# Side-chain chemistry at a nanobody interface with Hsp70-Hsp90 organizing protein 1

The site on Hsp70-Hsp90 organizing protein 1 from grasses (Poaceae) posed a problem of mixed chemistry. Its largely helical surface set greasy side chains beside amides, which need hydrogen-bond partners, and glutamates, which are costly to bury. A nanobody (VHH) had to accommodate all of them. All structures and binding effects described here came from computation rather than measurement.

Target sequence: MPHYSNRSFCHLKIGAARDALVDANACISLQPDWPKAYYRKGAALMSLKEYKEARNAFMEGLKLDPSNLDIQNAYGEAEEAMIKNHSTGQSVEPLE

Starting nanobody: EVQLVESGGGLVQAGGSLRLSCVASGITLSKFRNAWYRQPPGNERDWVATIIYSLPLYADSVKGRFTVSRDNAKNTLYLQMNSLEPEDTATYYCWDFKADIWGQGTLVTVSS

In silico complex, binder last:
Amino acid sequence: MPHYSNRSFCHLKIGAARDALVDANACISLQPDWPKAYYRKGAALMSLKEYKEARNAFMEGLKLDPSNLDIQNAYGEAEEAMIKNHSTGQSVEPLE
Amino acid sequence: EVQLVESGGGLVQAGGSLRLSCVASGITLSKFRNAWYRQPPGNERDWVATIIYSLPLYADSVKGRFTVSRDNAKNTLYLQMNSLEPEDTATYYCWDFKADIWGQGTLVTVSS
Repeated sequence: MPHYSNRSFCHLKIGAARDALVDANACISLQPDWPKAYYRKGAALMSLKEYKEARNAFMEGLKLDPSNLDIQNAYGEAEEAMIKNHSTGQSVEPLE
Repeated sequence: EVQLVESGGGLVQAGGSLRLSCVASGITLSKFRNAWYRQPPGNERDWVATIIYSLPLYADSVKGRFTVSRDNAKNTLYLQMNSLEPEDTATYYCWDFKADIWGQGTLVTVSS
């Protein structure tokens, strides 16, 4: 596991999320065929409330590993957040 | 009672088609994630297809031949199976992420 990928889980604040995003992008540059790097990128983007970009990152991970349940779930959460935030701004409500 | 009921299985010749249905009762199918799995005779249950909102995902062995879809108005998950091969013979199960439950299964037998 690349050093940059491990830092993503340690920096889950707004500022730390930007560092995690930079780290995930660096990991992708070094290992573009590694699904976990895209998952970490998406997670960082979710923390930044950039839901469309998060969904796109998770989609790239699913192209590489379509059976990955963690990435599948994260994709669904990003899509749900996009739908809710498109209609209500910053509000994040459970899909129902 | 919360349950999923699969139907549409049967005996079909290789090259044929079947459409499986999975009707949910006691629960609204999640927009989130639903899946089809299959268990060939004497083997483990294998992943076939998943749908997440509007995104379908497929196992390599069925990609291009099978199509998963969901009709929320009918609370039903579908699996259209085309160009069936003998190795597709299995009991097919649907699964709902939120309820984490399986249906009883529907048997598909594909003869040579």

Numbering ran sequentially along each chain, not by an antibody scheme. Substitutions were made only in the binder, and each mutant was built on and compared with the current lead, initially the starting nanobody.

## The region around target Gln72 and Asn73

The first mutant carried lysine in place of Arg33 (CDR1) and serine in place of Thr50 (CDR2). Arg33 had hydrogen-bonded to the backbone of target Leu69 and rested against Gln72, which Thr50 only grazed. With these substitutions installed, the binder was predicted to be superior, and it became the current lead. Lys33 gave up Leu69 but hydrogen-bonded to target Gln72 and Asn73, while Ser50 also bonded to Gln72. The slimmer side chains probably suited these amides better, although their contributions could not be separated.

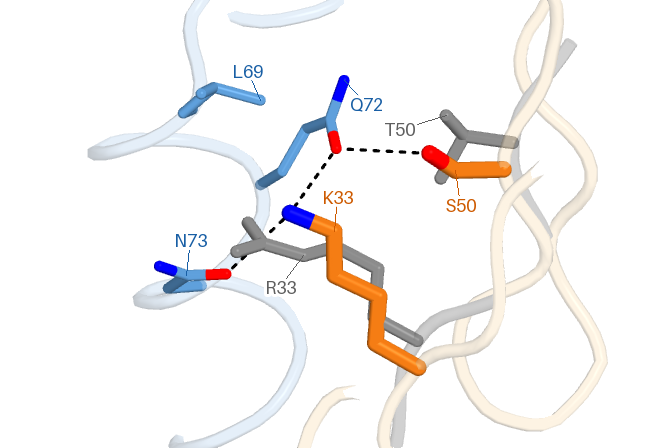
Lysine in place of Arg33 and serine in place of Thr50 near target Leu69, Gln72 and Asn73, with old side chains gray, new ones orange and target residues blue. Each close-up shows one of several predicted models, with close polar atoms joined by dashes; only those that persist from model to model count as bonds in the text.

Next came glycine in place of Ile52 (CDR2) and tyrosine in place of Phe97 (CDR3). Ile52 had lain against target Gln72 and Tyr75, and Phe97 against Asn73. This was likely a far poorer binder than the current lead, and it was not carried forward. No reliable bound arrangement emerged. Glycine would remove a hydrophobic contact and loosen the loop, but the added hydroxyl at 97 may also have mattered.

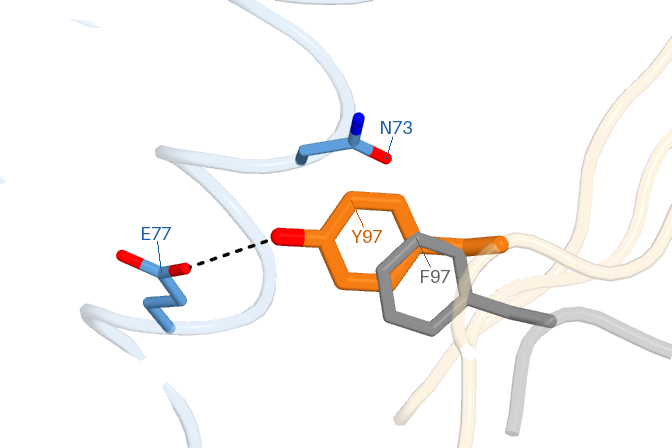
Tyrosine in place of Phe97, with target Asn73 and Glu77.

Asparagine in place of Phe32 (CDR1) was combined with histidine in place of Phe97. Phe32 had covered target Asn73, Gly76 and Glu77, and Phe97 had met Asn73. The pair appeared inconsequential for predicted binding, so the lead kept both phenylalanines. Asn32 sat against target Gly76 and hydrogen-bonded to its backbone and to Glu80, whereas His97 scarcely reached Asn73. The polar bonds may have offset the lost aromatic packing.

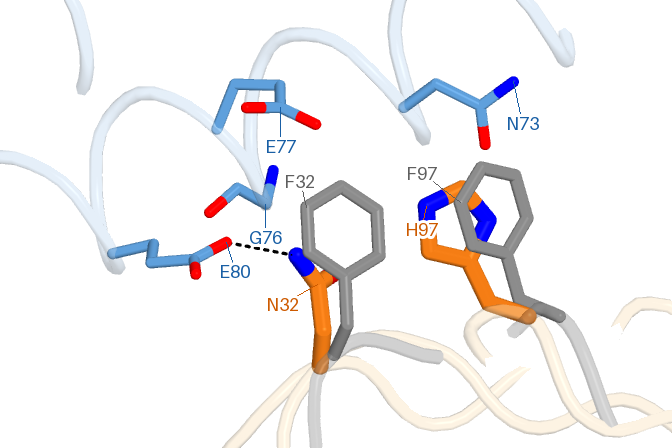
Asparagine in place of Phe32 and histidine in place of Phe97, with target Asn73, Gly76, Glu77 and Glu80.

## CDR2 and the adjoining loops

Another mutant had tyrosine in place of both Phe32 and Leu57 (CDR2). Phe32 had spanned target Asn73, Gly76 and Glu77, while Leu57 had touched Leu62 and Gln72. Introducing the tyrosines sharply lowered predicted affinity, and the lead was unchanged. The complex could not be modelled with confidence. Both replacements were larger than the originals, so crowding at either position was plausible.

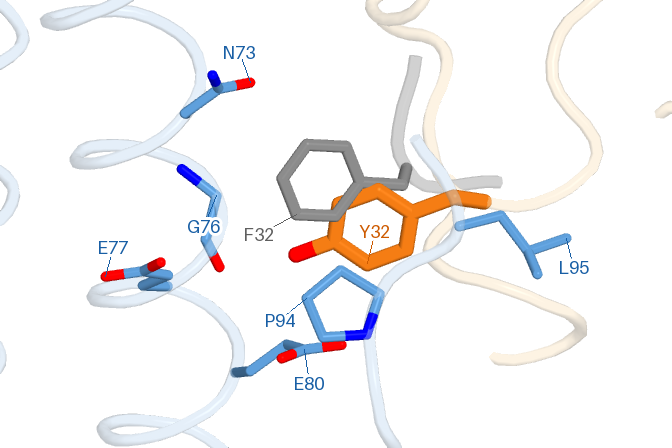
Tyrosine in place of Phe32, with target Asn73, Gly76, Glu77, Glu80, Pro94 and Leu95.

Glutamine in place of Ser50 was paired with serine in place of Ile52. Ser50 had hydrogen-bonded to target Gln72, and Ile52 had contacted Gln72 and Tyr75. So altered, the binder was expected to be greatly inferior and was set aside. Its placement on the target was uncertain. Glutamine may have been too long for the serine's bond, and serine at 52 offered little nonpolar surface.

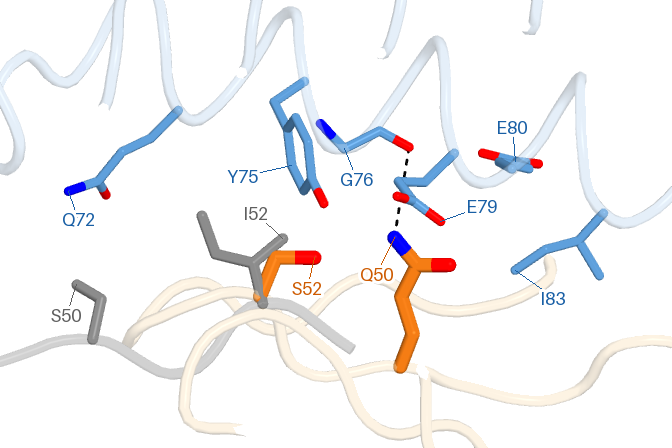
Serine in place of Ile52 and glutamine in place of Ser50, with target Gln72, Tyr75, Gly76, Glu79, Glu80 and Ile83.

Leucine in place of Ile52 accompanied tyrosine in place of Phe97. The original residues had met target Gln72 and Tyr75, and target Asn73, respectively. The mutant was likely a much weaker binder than the current lead, which stood. Yet Leu52 and Tyr97 touched the same target residues as their predecessors, so the contacts did not explain the loss. Altered branching at 52 or a poorly accommodated hydroxyl at 97 remained possibilities.

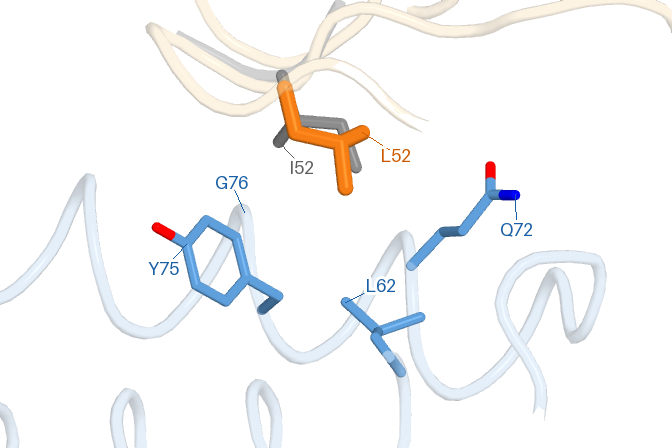
Leucine in place of Ile52, with target Leu62, Gln72, Tyr75 and Gly76.

The following mutant had threonine in place of Lys33 and leucine in place of Tyr53 (CDR2). Lys33 had bonded to target Gln72 and Asn73, and Tyr53 had stretched across Gly76, Glu79, Glu80 and Ile83. These substitutions appeared strongly detrimental to predicted binding and were dropped. Thr33 held target Asn73 but lost Gln72, and Leu53 retained its neighbours except Ile83. The binder's Phe32 also lost touch with Asn73. Both shorter side chains probably lacked the necessary reach.

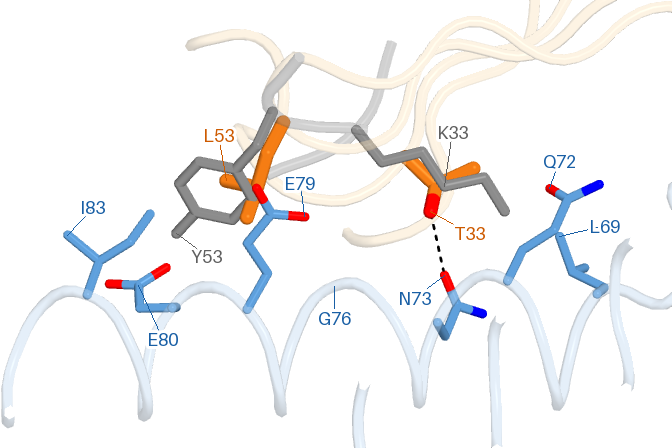
Leucine in place of Tyr53 and threonine in place of Lys33, with target Leu69, Gln72, Asn73, Gly76, Glu79, Glu80 and Ile83.

## The helical face around target Tyr75 and Gly76

Tyrosine in place of Phe32 was then tested with arginine in place of Ile52. Phe32 had lain over target Asn73, Gly76 and Glu77, beside the Gln72 and Tyr75 patch occupied by Ile52. Introducing the pair greatly reduced computed affinity, and neither was kept. No dependable binding geometry was found. Arginine would bring a long, charged group to an uncharged patch, though Tyr32 could also have contributed.

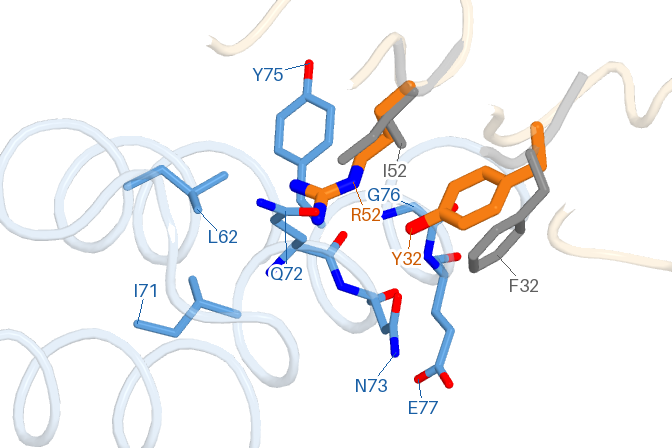
Tyrosine in place of Phe32 and arginine in place of Ile52, overlaid on the earlier design's pose, with target Leu62, Ile71, Gln72, Asn73, Tyr75, Gly76 and Glu77.

Tyrosine in place of Phe32 was also combined with phenylalanine in place of Leu57. These positions had touched target Asn73, Gly76 and Glu77, and target Leu62 and Gln72, respectively. With both installed, the binder was predicted to be far inferior, leaving the lead intact. Its orientation was unresolved. Omitting the hydroxyl at 57 had not rescued the earlier double-tyrosine mutant, which pointed to ring bulk there, to Tyr32, or to both.

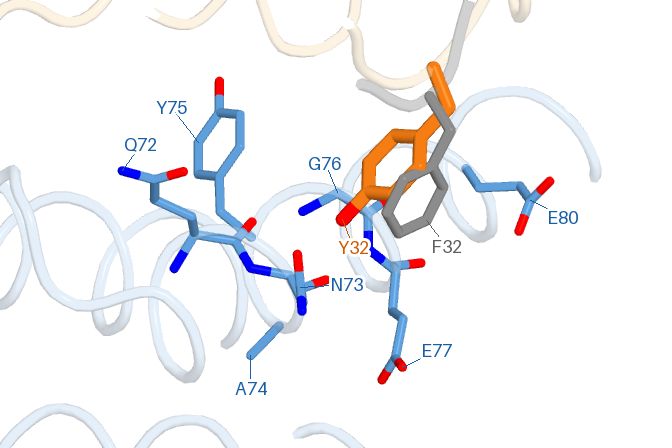
Tyrosine in place of Phe32, overlaid on the earlier design's pose, with target Gln72, Asn73, Ala74, Tyr75, Gly76, Glu77 and Glu80.

Arginine in place of Tyr53 came with glutamine in place of Phe97. Tyr53 had covered target Gly76, Glu79, Glu80 and Ile83, and Phe97 had abutted Asn73. This was likely a far poorer binder than the current lead and was discarded. It gave no trustworthy complex, despite offering a positive charge to the glutamates. Because glycine leaves a helix surface exposed, a flat ring at 53 may have fitted better, but the ring at 97 was lost too.

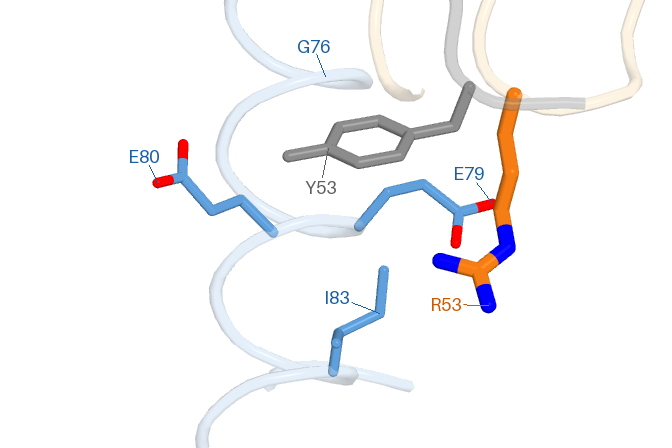
Arginine in place of Tyr53, with target Gly76, Glu79, Glu80 and Ile83.

A further mutant placed alanine at Ser50 and phenylalanine at Ile52, the CDR2 residues that had respectively bonded to target Gln72 and rested on Gln72 and Tyr75. The combination appeared highly detrimental to modelled binding and was not retained. No docking arrangement was convincing. Alanine could not make the serine's hydrogen bond, and phenylalanine may have matched the space less well than isoleucine.

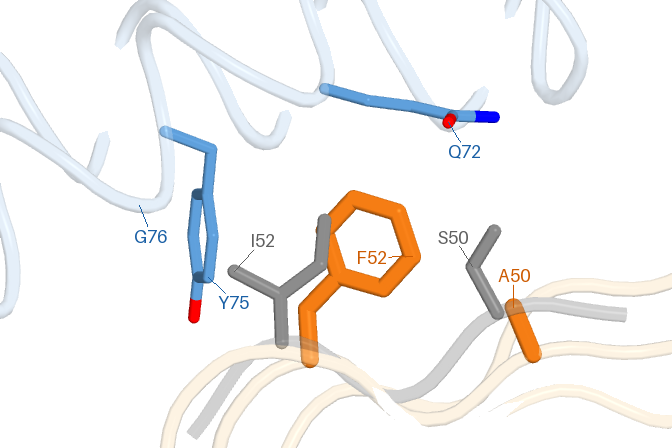
Phenylalanine in place of Ile52 and alanine in place of Ser50, with target Gln72, Tyr75 and Gly76.

## The edges of the interface and neighbouring positions

Leucine in place of Ile52 was next joined by histidine in place of Leu57. Both original residues had flanked target Gln72, with Ile52 also reaching Tyr75 and Leu57 reaching Leu62. Introducing these substitutions lowered predicted affinity steeply, so the lead remained. The binding mode was undetermined. A polar ring would be a poor partner for target Leu62, although Leu52 had already featured in a much weaker prediction.

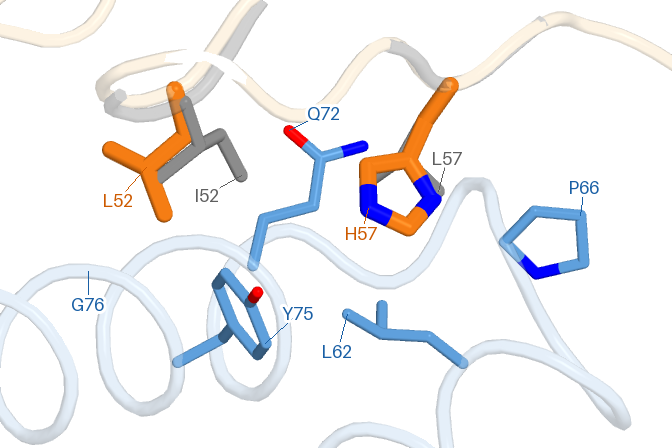
Leucine in place of Ile52 and histidine in place of Leu57, overlaid on the earlier design's pose, with target Leu62, Pro66, Gln72, Tyr75 and Gly76.

Arginine in place of Lys33 restored the starting residue, alongside aspartate in place of Ser54 (CDR2). Lys33 had bonded to target Gln72 and Asn73, whereas Ser54 had no persistent partner. With these installed, the binder was predicted to be inferior and was not adopted. Arg33 reproduced the lysine's contacts and Asp54 made no lasting ones, so the contacts left the decline unexplained. Added negative charge near an acidic target surface was one possible cause.

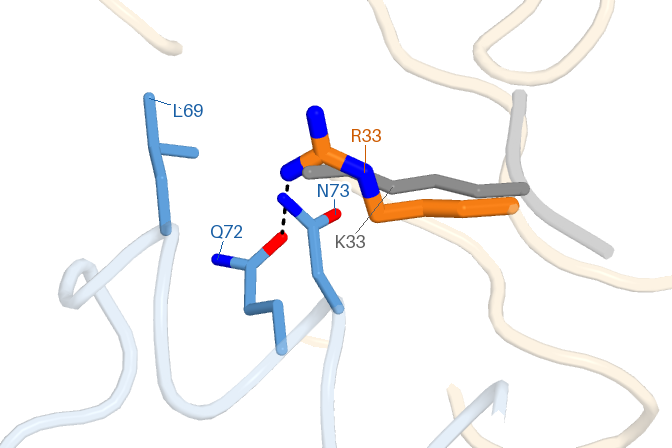
Arginine in place of Lys33, with target Leu69, Gln72 and Asn73.

Phenylalanine in place of Leu57 was paired with glutamate in place of Phe97. Leu57 had contacted target Leu62 and Gln72, and Phe97 had contacted Asn73. The result was likely a much poorer binder than the current lead, which was retained. Its position on the target was ill defined. The ring may have crowded position 57, while glutamate may have been repelled by the target's acidic helix.

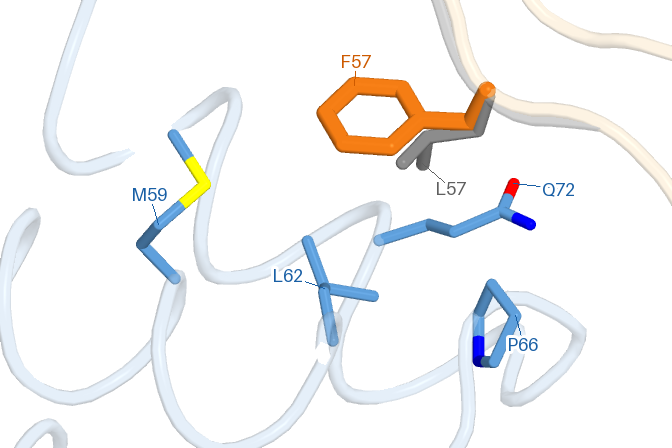
Phenylalanine in place of Leu57, overlaid on the earlier design's pose, with target Met59, Leu62, Pro66 and Gln72.

Leucine in place of Phe32 and serine in place of Tyr53 changed the rings that had shared target Gly76, one extending to Asn73 and Glu77, the other to Glu79, Glu80 and Ile83. The pair appeared severely detrimental to predicted binding and was rejected. No credible complex resulted. Serine probably left much of the helix uncovered, and leucine, unlike Asn32, could not trade packing for side-chain hydrogen bonds.

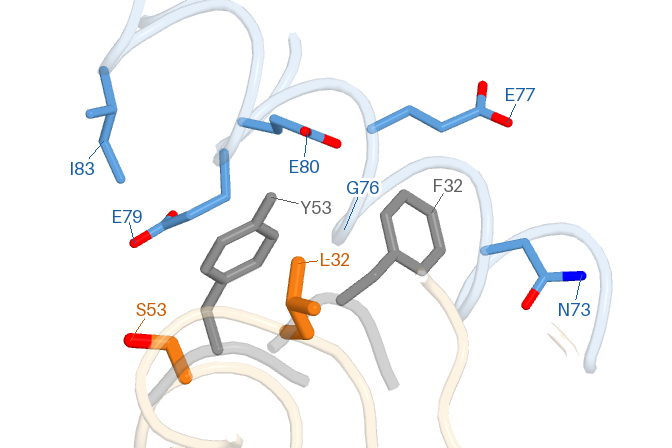
Leucine in place of Phe32 and serine in place of Tyr53, with target Asn73, Gly76, Glu77, Glu79, Glu80 and Ile83.

Proline in place of Lys31 (CDR1) was combined with asparagine in place of Asp100 (CDR3). Neither original residue had a stable target contact in the current lead. Introducing them raised predicted affinity, and this mutant became the current lead. Neither new residue engaged the target consistently, so direct contacts did not account for the gain. Proline may have stiffened CDR1, or removing the aspartate's charge may have helped CDR3 approach the acidic helix.

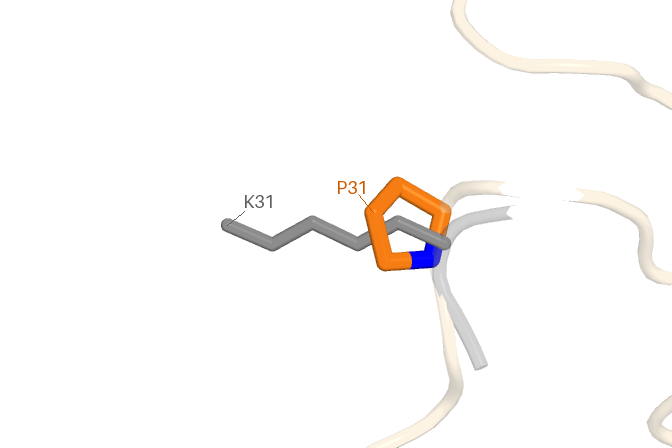
Proline in place of Lys31, with no target residue near enough to be drawn.

Proline in place of Ser50 was tested with methionine in place of Leu57. Ser50 had hydrogen-bonded to target Gln72, and Leu57 had lain against Leu62 and Gln72. With these installed, the binder was expected to be far inferior, and the lead was kept. No bound geometry could be assigned reliably. Proline would remove the hydroxyl and could distort the strand, while the more flexible methionine might pack less firmly.

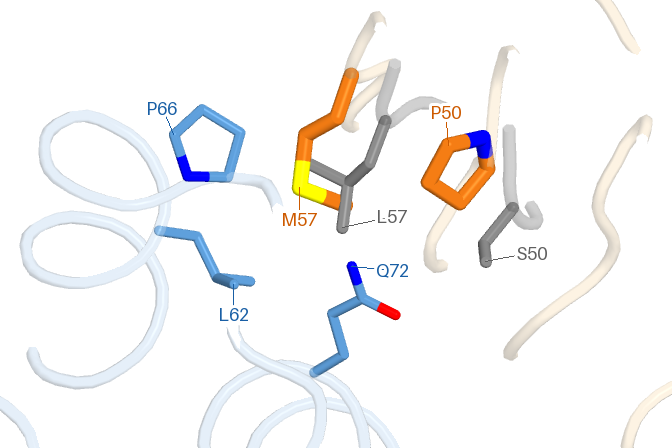
Methionine in place of Leu57 and proline in place of Ser50, with target Leu62, Pro66 and Gln72.

## The resulting interface

The best design carried Pro31, Lys33, Ser50 and Asn100. It was predicted to bind far better than the starting nanobody, with moderate confidence in the modelled interface.

Final nanobody: EVQLVESGGGLVQAGGSLRLSCVASGITLSPFKNAWYRQPPGNERDWVASIIYSLPLYADSVKGRFTVSRDNAKNTLYLQMNSLEPEDTATYYCWDFKANIWGQGTLVTVSS

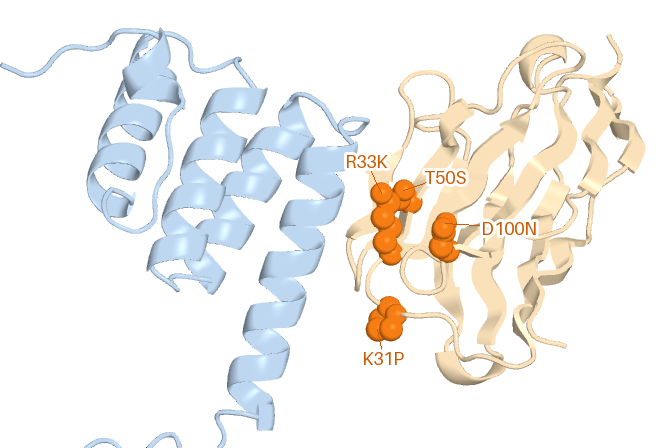
The whole final complex, with the target pale blue, the binder pale orange and side chains differing from the start as orange spheres.

The predictions favored hydrogen-bonding partners for the target's amides: a long lysine at binder position 33 for Gln72 and Asn73, and a small serine at 50 for Gln72. Around these, they favored aliphatic packing, with Ile52 on target Gln72 and Tyr75 and Leu57 on Leu62 and Gln72. The binder's Leu55 met target Met59 and Tyr75, and framework Trp47 met Pro66 and Ser67, although neither was varied.

Along the helix, the preferred binder residues were aromatic: Tyr53 across target Gly76, Glu79, Glu80 and Ile83, Phe32 across Asn73, Gly76, Glu77 and Glu80, and Phe97 against Asn73. Asn32 with His97 was a roughly equivalent polar alternative. The binder's Lys98 formed a salt bridge with target Glu80, and Pro31 with Asn100 was favored without steady contact.

The predictions argued against replacing Ile52, Tyr53 or Leu57, even conservatively, against tyrosine at 32 or 97, and against losing the small hydroxyl side chain at 50. Mutants with an added acidic residue also fared worse. Since every substitution was tested as part of a pair, these preferences were inferences from combinations rather than effects of isolated residues.